Designing a minibinder for ribulose 1,5-bisphosphate carboxylase

The target is ribulose 1,5-bisphosphate carboxylase from Actinomycetes.

Target sequence: MPALIVRYEVVPEHVDDIVEAVEVAFAAANERQPEGIRWTYWQGPGDTEFGAILELADGVENPLPGIAAARGVQEAIAKAVAGEPPTPKHVTVIGSYGPGRSSAGV

Starting binder sequence: SEEERLQRALERLLARMRREFPDEDPAETEFGFWSLVAMYMYFGGDPRDNDDVYNWVALGYRNLVENREAAAQ

The two are predicted to dock like this:
Amino acid sequence: MPALIVRYEVVPEHVDDIVEAVEVAFAAANERQPEGIRWTYWQGPGDTEFGAILELADGVENPLPGIAAARGVQEAIAKAVAGEPPTPKHVTVIGSYGPGRSSAGV
Amino acid sequence: SEEERLQRALERLLARMRREFPDEDPAETEFGFWSLVAMYMYFGGDPRDNDDVYNWVALGYRNLVENREAAAQ
Repeated sequence: MPALIVRYEVVPEHVDDIVEAVEVAFAAANERQPEGIRWTYWQGPGDTEFGAILELADGVENPLPGIAAARGVQEAIAKAVAGEPPTPKHVTVIGSYGPGRSSAGV
Repeated sequence: SEEERLQRALERLLARMRREFPDEDPAETEFGFWSLVAMYMYFGGDPRDNDDVYNWVALGYRNLVENREAAAQ
């Protein structure tokens, strides 16, 4: 399964802006429920490190153009980035385990 | 082909960015440009909109440069 991963650092004063933008984007994604993807966003142990994995089923186009809140994440990142330029990488998911998401779970 | 036209358009934007950041190492500017174009696309940006992609990429690169310089103080 193809996936795009990204990792980047931000300046400390913008950490909360990234978290808020991601929360808004994921609320929109959960409402829209785009098919054929799995999107996971994480914050590292130092609080200023962030990353994400976007998994796409074969033949599925990136659905984020249709989710306006994803542009909010993009804009927050442009203001916040520090250090090296963030560079998405193409990876292949060779294994995954878990019960999957359930609307009944928390 | 459409891919070749897009590549040439993006290379013109890189040349523009190199001119706008003349104090930066051109190789570092090139790496930053392509990294940020890929990031723009990650969140669904369409690089065929040359003004949109350039505005975003240039903003990100300016902030990277400024944040690096502030950290070095």

All structures and binding outcomes here are computed predictions, not measurements.

Q: In trial 1, is the binder's A38G variant expected to bind less well than the starting design?

A: No, comparable binding is predicted. A38, in the binder's second helix, rests against target P88, which glycine hardly reaches. The methyl group seems dispensable, and the starting design remains the current lead.

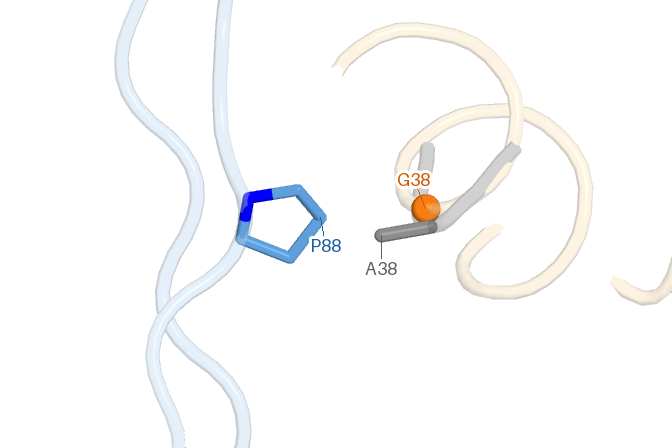
Binder replacement A38G beside target P88, with the old side chain gray, the new one orange and the target blue. Throughout, dashed lines are the polar contacts of just the one model drawn; the text counts only contacts that most of the models share.

Q: In trial 2, does W56Q give the target a stronger partner than the current lead?

A: Yes, a stronger partner is predicted. W56, in the binder's third helix, lies against target Q74 and A78 and hydrogen-bonds to the Q74 backbone. Glutamine gives up A78 and bonds to the Q74 side chain, while binder Y40 loses its backbone bond to Q74. A flexible amide may suit this polar neighbor better than a bulky ring. W56Q is carried forward.

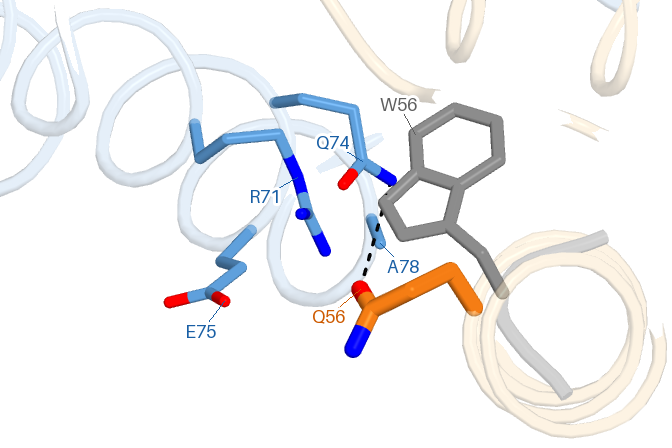
W56Q with target R71, Q74, E75 and A78.

Q: In trial 3, would M39Q hurt the binder's grip on the target?

A: Yes, predicted binding weakens greatly. Binder M39, in the second helix, nestles among target V6, Y8, I77, P86 and P88. Glutamine loses V6 and Y8, probably because a polar amide is poorly suited to such hydrophobic surroundings. Binder Y42 also loses its hydrogen bond to the target's L4 backbone, and binder F43 leaves target W39. Methionine stays.

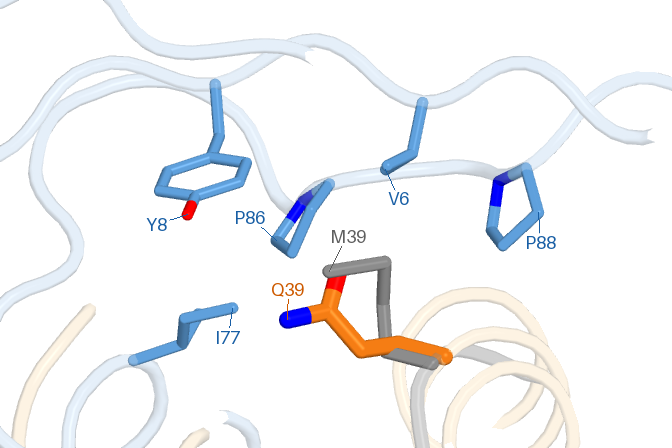
M39Q among target V6, Y8, I77, P86 and P88.

Q: In trial 4, is Y40S/G44W expected to bind less well than the current lead?

A: Yes, much weaker binding is predicted. Binder Y40 and the loop residue G44 only graze the target. Serine remains marginal, while tryptophan presses against target R71 and Q74. The salt bridge from binder D52 to target R71 disappears, and binder Y42 loses its bond to target L4 and its contact with P88. Bulk in the loop may displace these interactions, though either replacement could be responsible. Neither is kept.

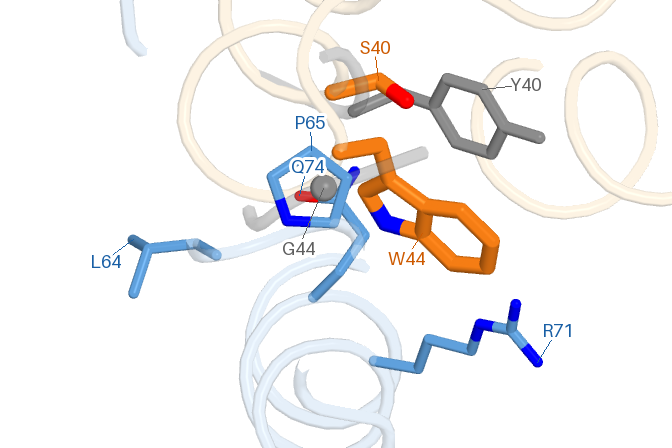
Y40S/G44W with target L64, P65, R71 and Q74.

Q: In trial 5, does F31Y/A38G give the target a stronger partner?

A: Yes, the modelled partner is stronger. Tyrosine at binder position 31 lies against target P85 as phenylalanine does, and glycine again largely releases target P88. Since A38G alone makes little difference in the starting design, the tyrosine may be responsible, but it is not tested alone and the contacts do not explain the gain. Both replacements enter the current lead.

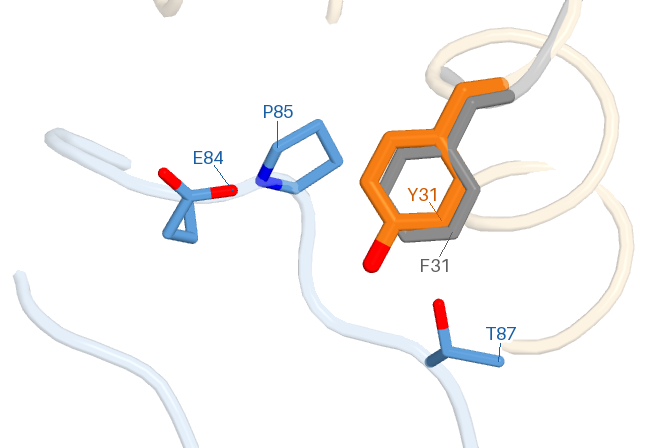
F31Y with target E84, P85 and T87.

Q: In trial 6, would G38V/N63E hurt the binder's grip?

A: Yes, it is predicted to weaken binding sharply. Valine reaches target L4 and P88, but nearby binder S35 trades its contacts with target P85 and T87, hydrogen bond included, for a bond to the P86 backbone. Glutamate touches target A78 and K79 but lacks the bond that binder N63 donates to the A78 backbone. Crowding at 38, the missing donor at 63, or both may be the cause. The pair is dropped.

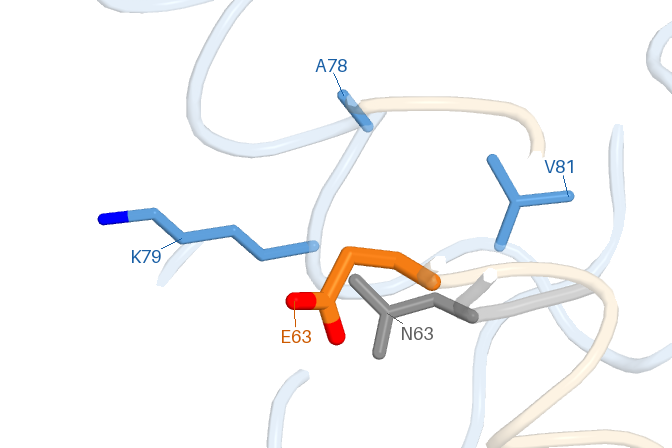
N63E with target A78, K79 and V81.

Q: In trial 7, is G38M/N63L predicted to bind less well than the current lead?

A: Yes, far weaker binding is expected. The variant cannot be placed reliably on the target, so its contacts are unknown. Methionine adds bulk near target P88, and leucine's side chain cannot hydrogen-bond to target A78 as asparagine's does, but these explanations are conjecture. The current lead stands.

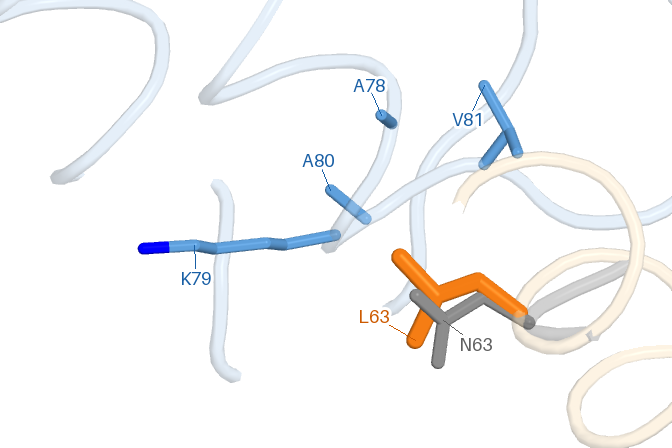
N63L laid onto the earlier design's pose, with target A78, K79, A80 and V81.

Q: In trial 8, does S35A/G38A give the target a stronger partner?

A: No, a weaker one is predicted. Alanine at binder position 35 still touches target P85 and T87, but lacks the hydroxyl that bonds to T87. Alanine at 38 restores contact with target P88. Because alanine and glycine at 38 fare alike in trial 1, the lost hydrogen bond is the likelier cause. Neither replacement is kept.

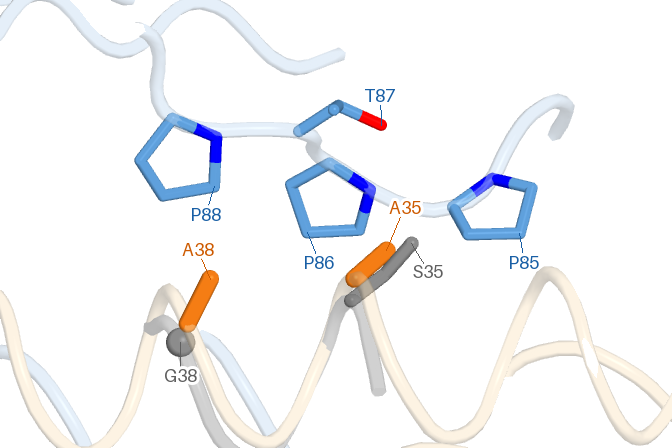
S35A/G38A along target P85, P86, T87 and P88.

Q: In trial 9, would N63T hurt the binder's grip?

A: No, it is predicted to improve it. Binder N63 bonds to the target's A78 backbone and leans on K79. Threonine preserves both interactions and also fits against target A78, A80 and V81, while binder L59 gains contact with target K79. Its hydroxyl and methyl groups seem to combine bonding and close packing at the end of this target helix. N63T joins the current lead.

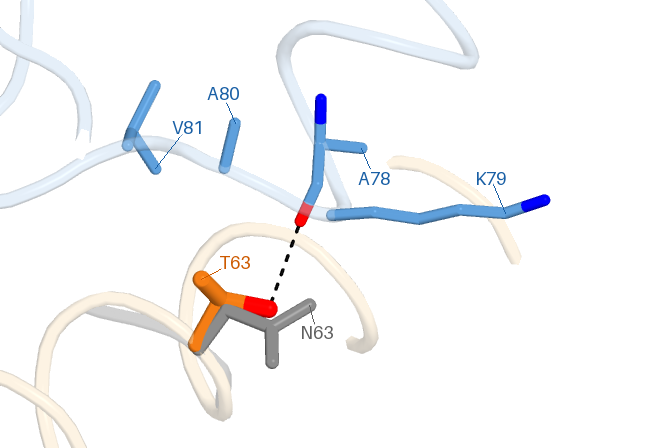
N63T with target A78, K79, A80 and V81.

Q: In trial 10, is G38W/G44F expected to bind less well than the current lead?

A: Yes, much weaker binding is predicted. Where the glycines make little contact, tryptophan meets target P88 and phenylalanine meets target R71 and Q74. However, binder F43 exchanges target W39 and Y41 for L64 and A70, and binder Y42 gains target L64 but loses its bond to L4. The added rings appear to push existing ones out of place. Both glycines stay.

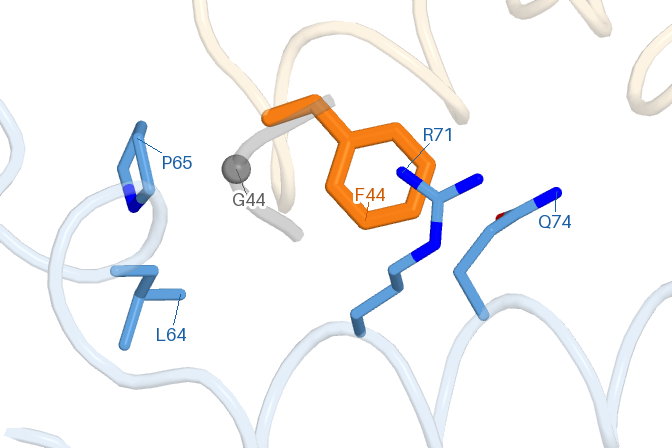
G44F with target L64, P65, R71 and Q74.

Q: In trial 11, does the binder replacement L64W give the target a stronger partner?

A: No, a far weaker one is predicted. Binder L64 fits against target V81, A82 and P85. Tryptophan keeps P85 and bonds to the target's G83 backbone, but leaves V81 and A82. Binder Y31 loses target P85, binder L36 slides from target P86 to P85, and binder Q56 loses its bond to target Q74. The large ring seems to shift the interface at a cost the new bond cannot repay. Leucine stays.

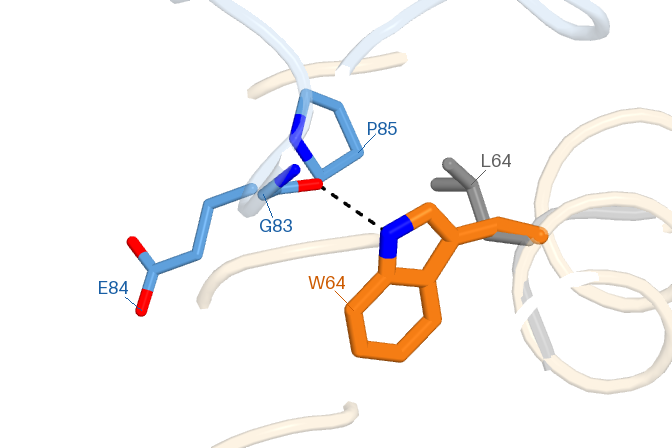
L64W with target G83, E84 and P85, the old binder laid onto the new pose.

Q: In trial 12, would G38A/Q56I hurt the binder's grip?

A: Yes, it is expected to weaken binding. Alanine regains target P88, while isoleucine still touches target Q74 but cannot hydrogen-bond to it. Given the indifference of position 38 to a methyl group in trial 1, losing the amide at 56 is the more plausible cause. The pair is set aside.

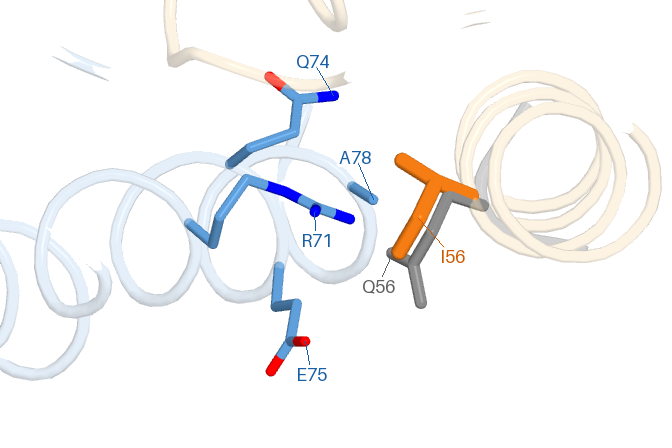
Q56I with target R71, Q74, E75 and A78.

Q: In trial 13, is R48G/L64F predicted to bind less well than the current lead?

A: Yes, far weaker binding is expected, and the modelled complex is too uncertain to read contacts from. In the current lead, binder R48 sits in a loop with no lasting target contact, whereas binder L64 meets target V81, A82 and P85. Glycine might loosen the binder's loop, or phenylalanine might fit poorly; this trial cannot separate them. Neither is kept.

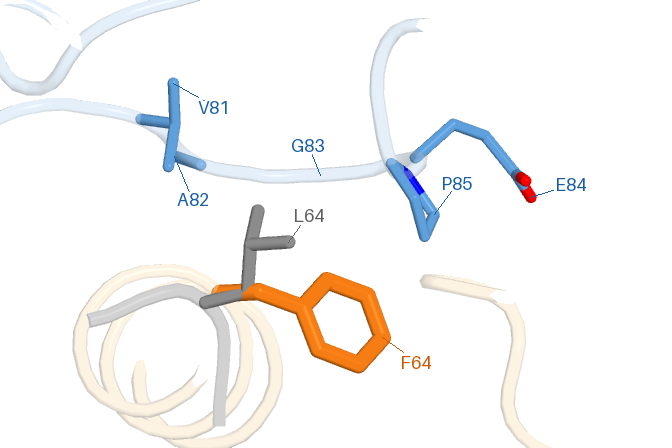
L64F laid onto the earlier design's pose, with target V81, A82, G83, E84 and P85.

Q: In trial 14, does E3R/E69R give the target a stronger partner?

A: No, a much weaker one is predicted. These positions, in the binder's first and third helices, make no consistent target contact before or after, and binder Y42 even gains a bond to the target's L54 backbone. The contacts do not explain the loss, though reversing both charges could affect the binder's fold or overall electrostatics. The glutamates stay.

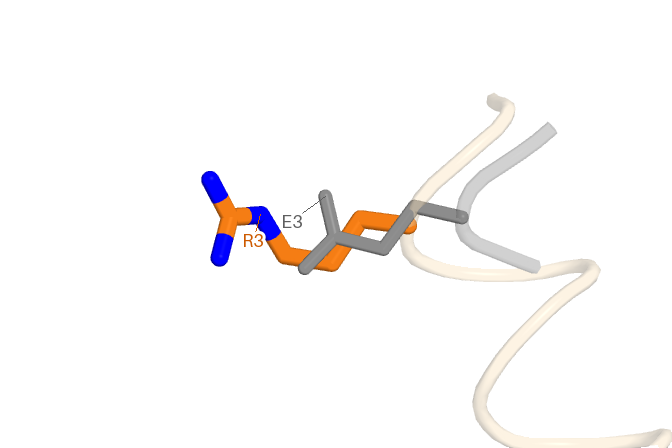
E3R, with no target residue close enough to be drawn.

Q: In trial 15, would L64F alone hurt the binder's grip?

A: Yes, predicted binding falls steeply, again without a dependable placement on the target. L64F is therefore harmful even without R48G. Together with the tryptophan result, this suggests that the target loop around V81, A82 and P85 accommodates leucine better than a rigid aromatic ring. The current lead is unchanged.

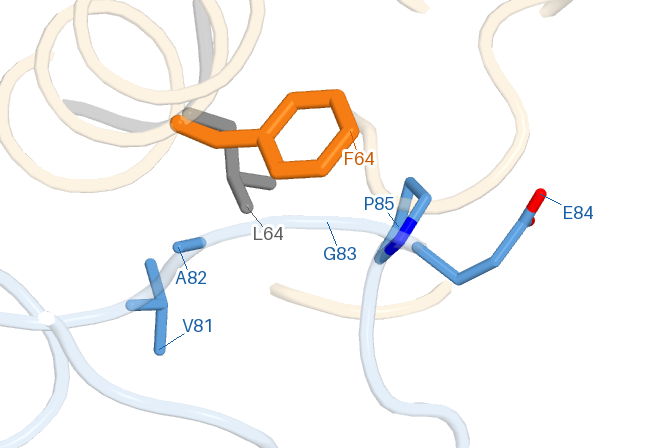
L64F beside target V81, A82, G83, E84 and P85, overlaid on the earlier design's pose.

Q: In trial 16, is G60S/T63N expected to bind less well than the current lead?

A: Yes, much weaker binding is predicted. Binder G60 only brushes target A78 and V81, whereas serine presses on A78. Asparagine keeps the A78 backbone bond and the K79 contact but gives up threonine's broader packing. Binder Q56 loses its bond to target Q74, and binder L59 leaves target K79. Undoing trial 9 probably explains part of the loss, and serine may also wedge the helices apart. Neither is kept.

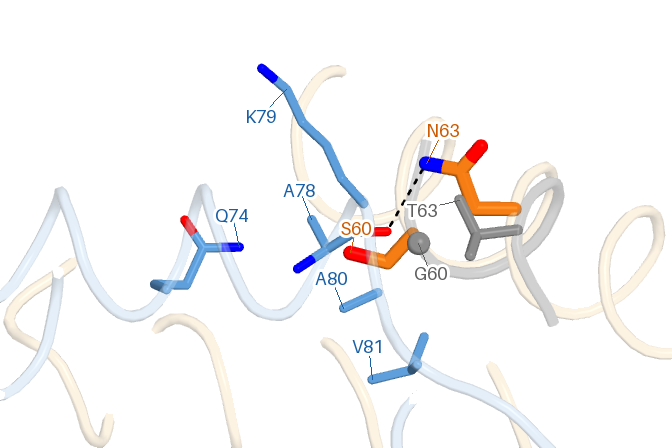
G60S/T63N with target Q74, A78, K79, A80 and V81.

Q: In trial 17, does D52W give the target a stronger partner?

A: No, a weaker one is predicted. Binder D52, in the third helix, forms a salt bridge with target R71. Tryptophan lies against target E75 instead, and the backbone of binder G44 picks up a hydrogen bond to R71. These apparently do not make up for the charge pair, and aspartate stays.

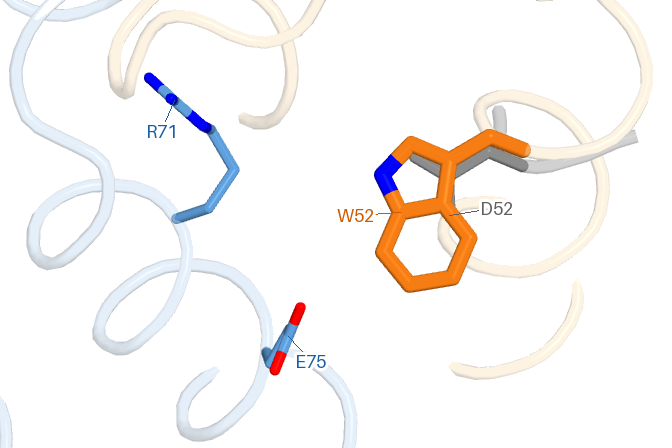
D52W with target R71 and E75.

Q: In trial 18, would F43I hurt the binder's grip?

A: Yes, it is predicted to weaken binding severely. Binder F43, in the second helix, settles among target W39, Y41, V73, Q74 and I77. The isoleucine variant has no trustworthy bound arrangement, so its contacts are unknown. A shorter, branched side chain probably cannot fill this partly aromatic site, despite being hydrophobic. Phenylalanine stays.

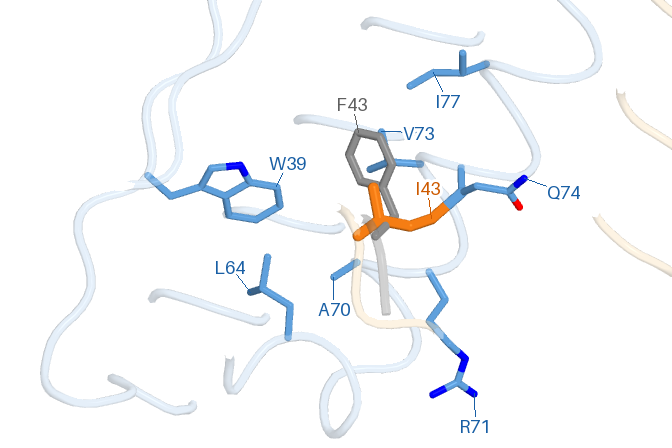
F43I with target W39, L64, A70, R71, V73, Q74 and I77.

The best design overall is the lead from trial 9, carrying F31Y/A38G/W56Q/N63T. It is predicted to bind far better than the starting design, and its interface is modelled with confidence.

Final binder sequence: SEEERLQRALERLLARMRREFPDEDPAETEYGFWSLVGMYMYFGGDPRDNDDVYNQVALGYRTLVENREAAAQ

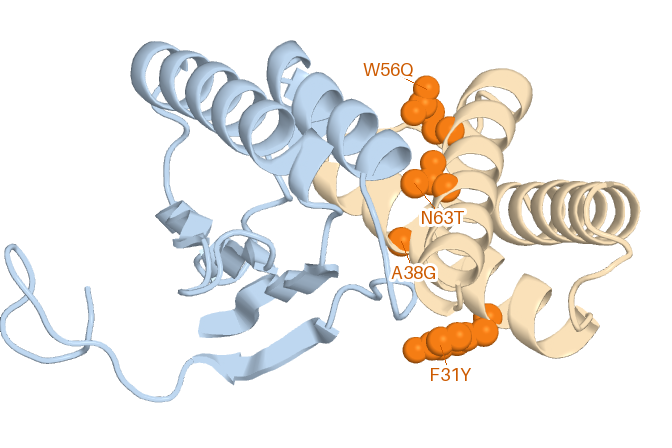
The whole final complex, with the target pale blue, the binder pale orange and the side chains that differ from the start as orange spheres.

The predictions favor a hydrophobic center on the binder's second helix: methionine at 39 reaching target V6 and Y8, and an aromatic ring at 43 beside target W39 and Y41. Binder Y42, never itself replaced, lies against target L4, V6, L54 and P88. Along the target's proline-rich loop, the favored design has tyrosine at binder position 31, a small hydroxyl at 35 for target T87, and leucine at 64. Binder L36, L59 and N67 also make contact but are untested.

On the binder's third helix, the predictions favor matched polar groups: an acid at 52 for target R71, glutamine at 56 for target Q74, and threonine at 63 to bond to the target's A78 backbone while packing around it.

They disfavor a polar amide at binder position 39, isoleucine at 43 and aromatic rings at 64. Paired replacements also argue, less conclusively, against anything larger than alanine at 38, enlarging the glycines at 44 and 60, and reversing the charges at 3 and 69. An added contact is no sign of better predicted binding when it displaces those already in place.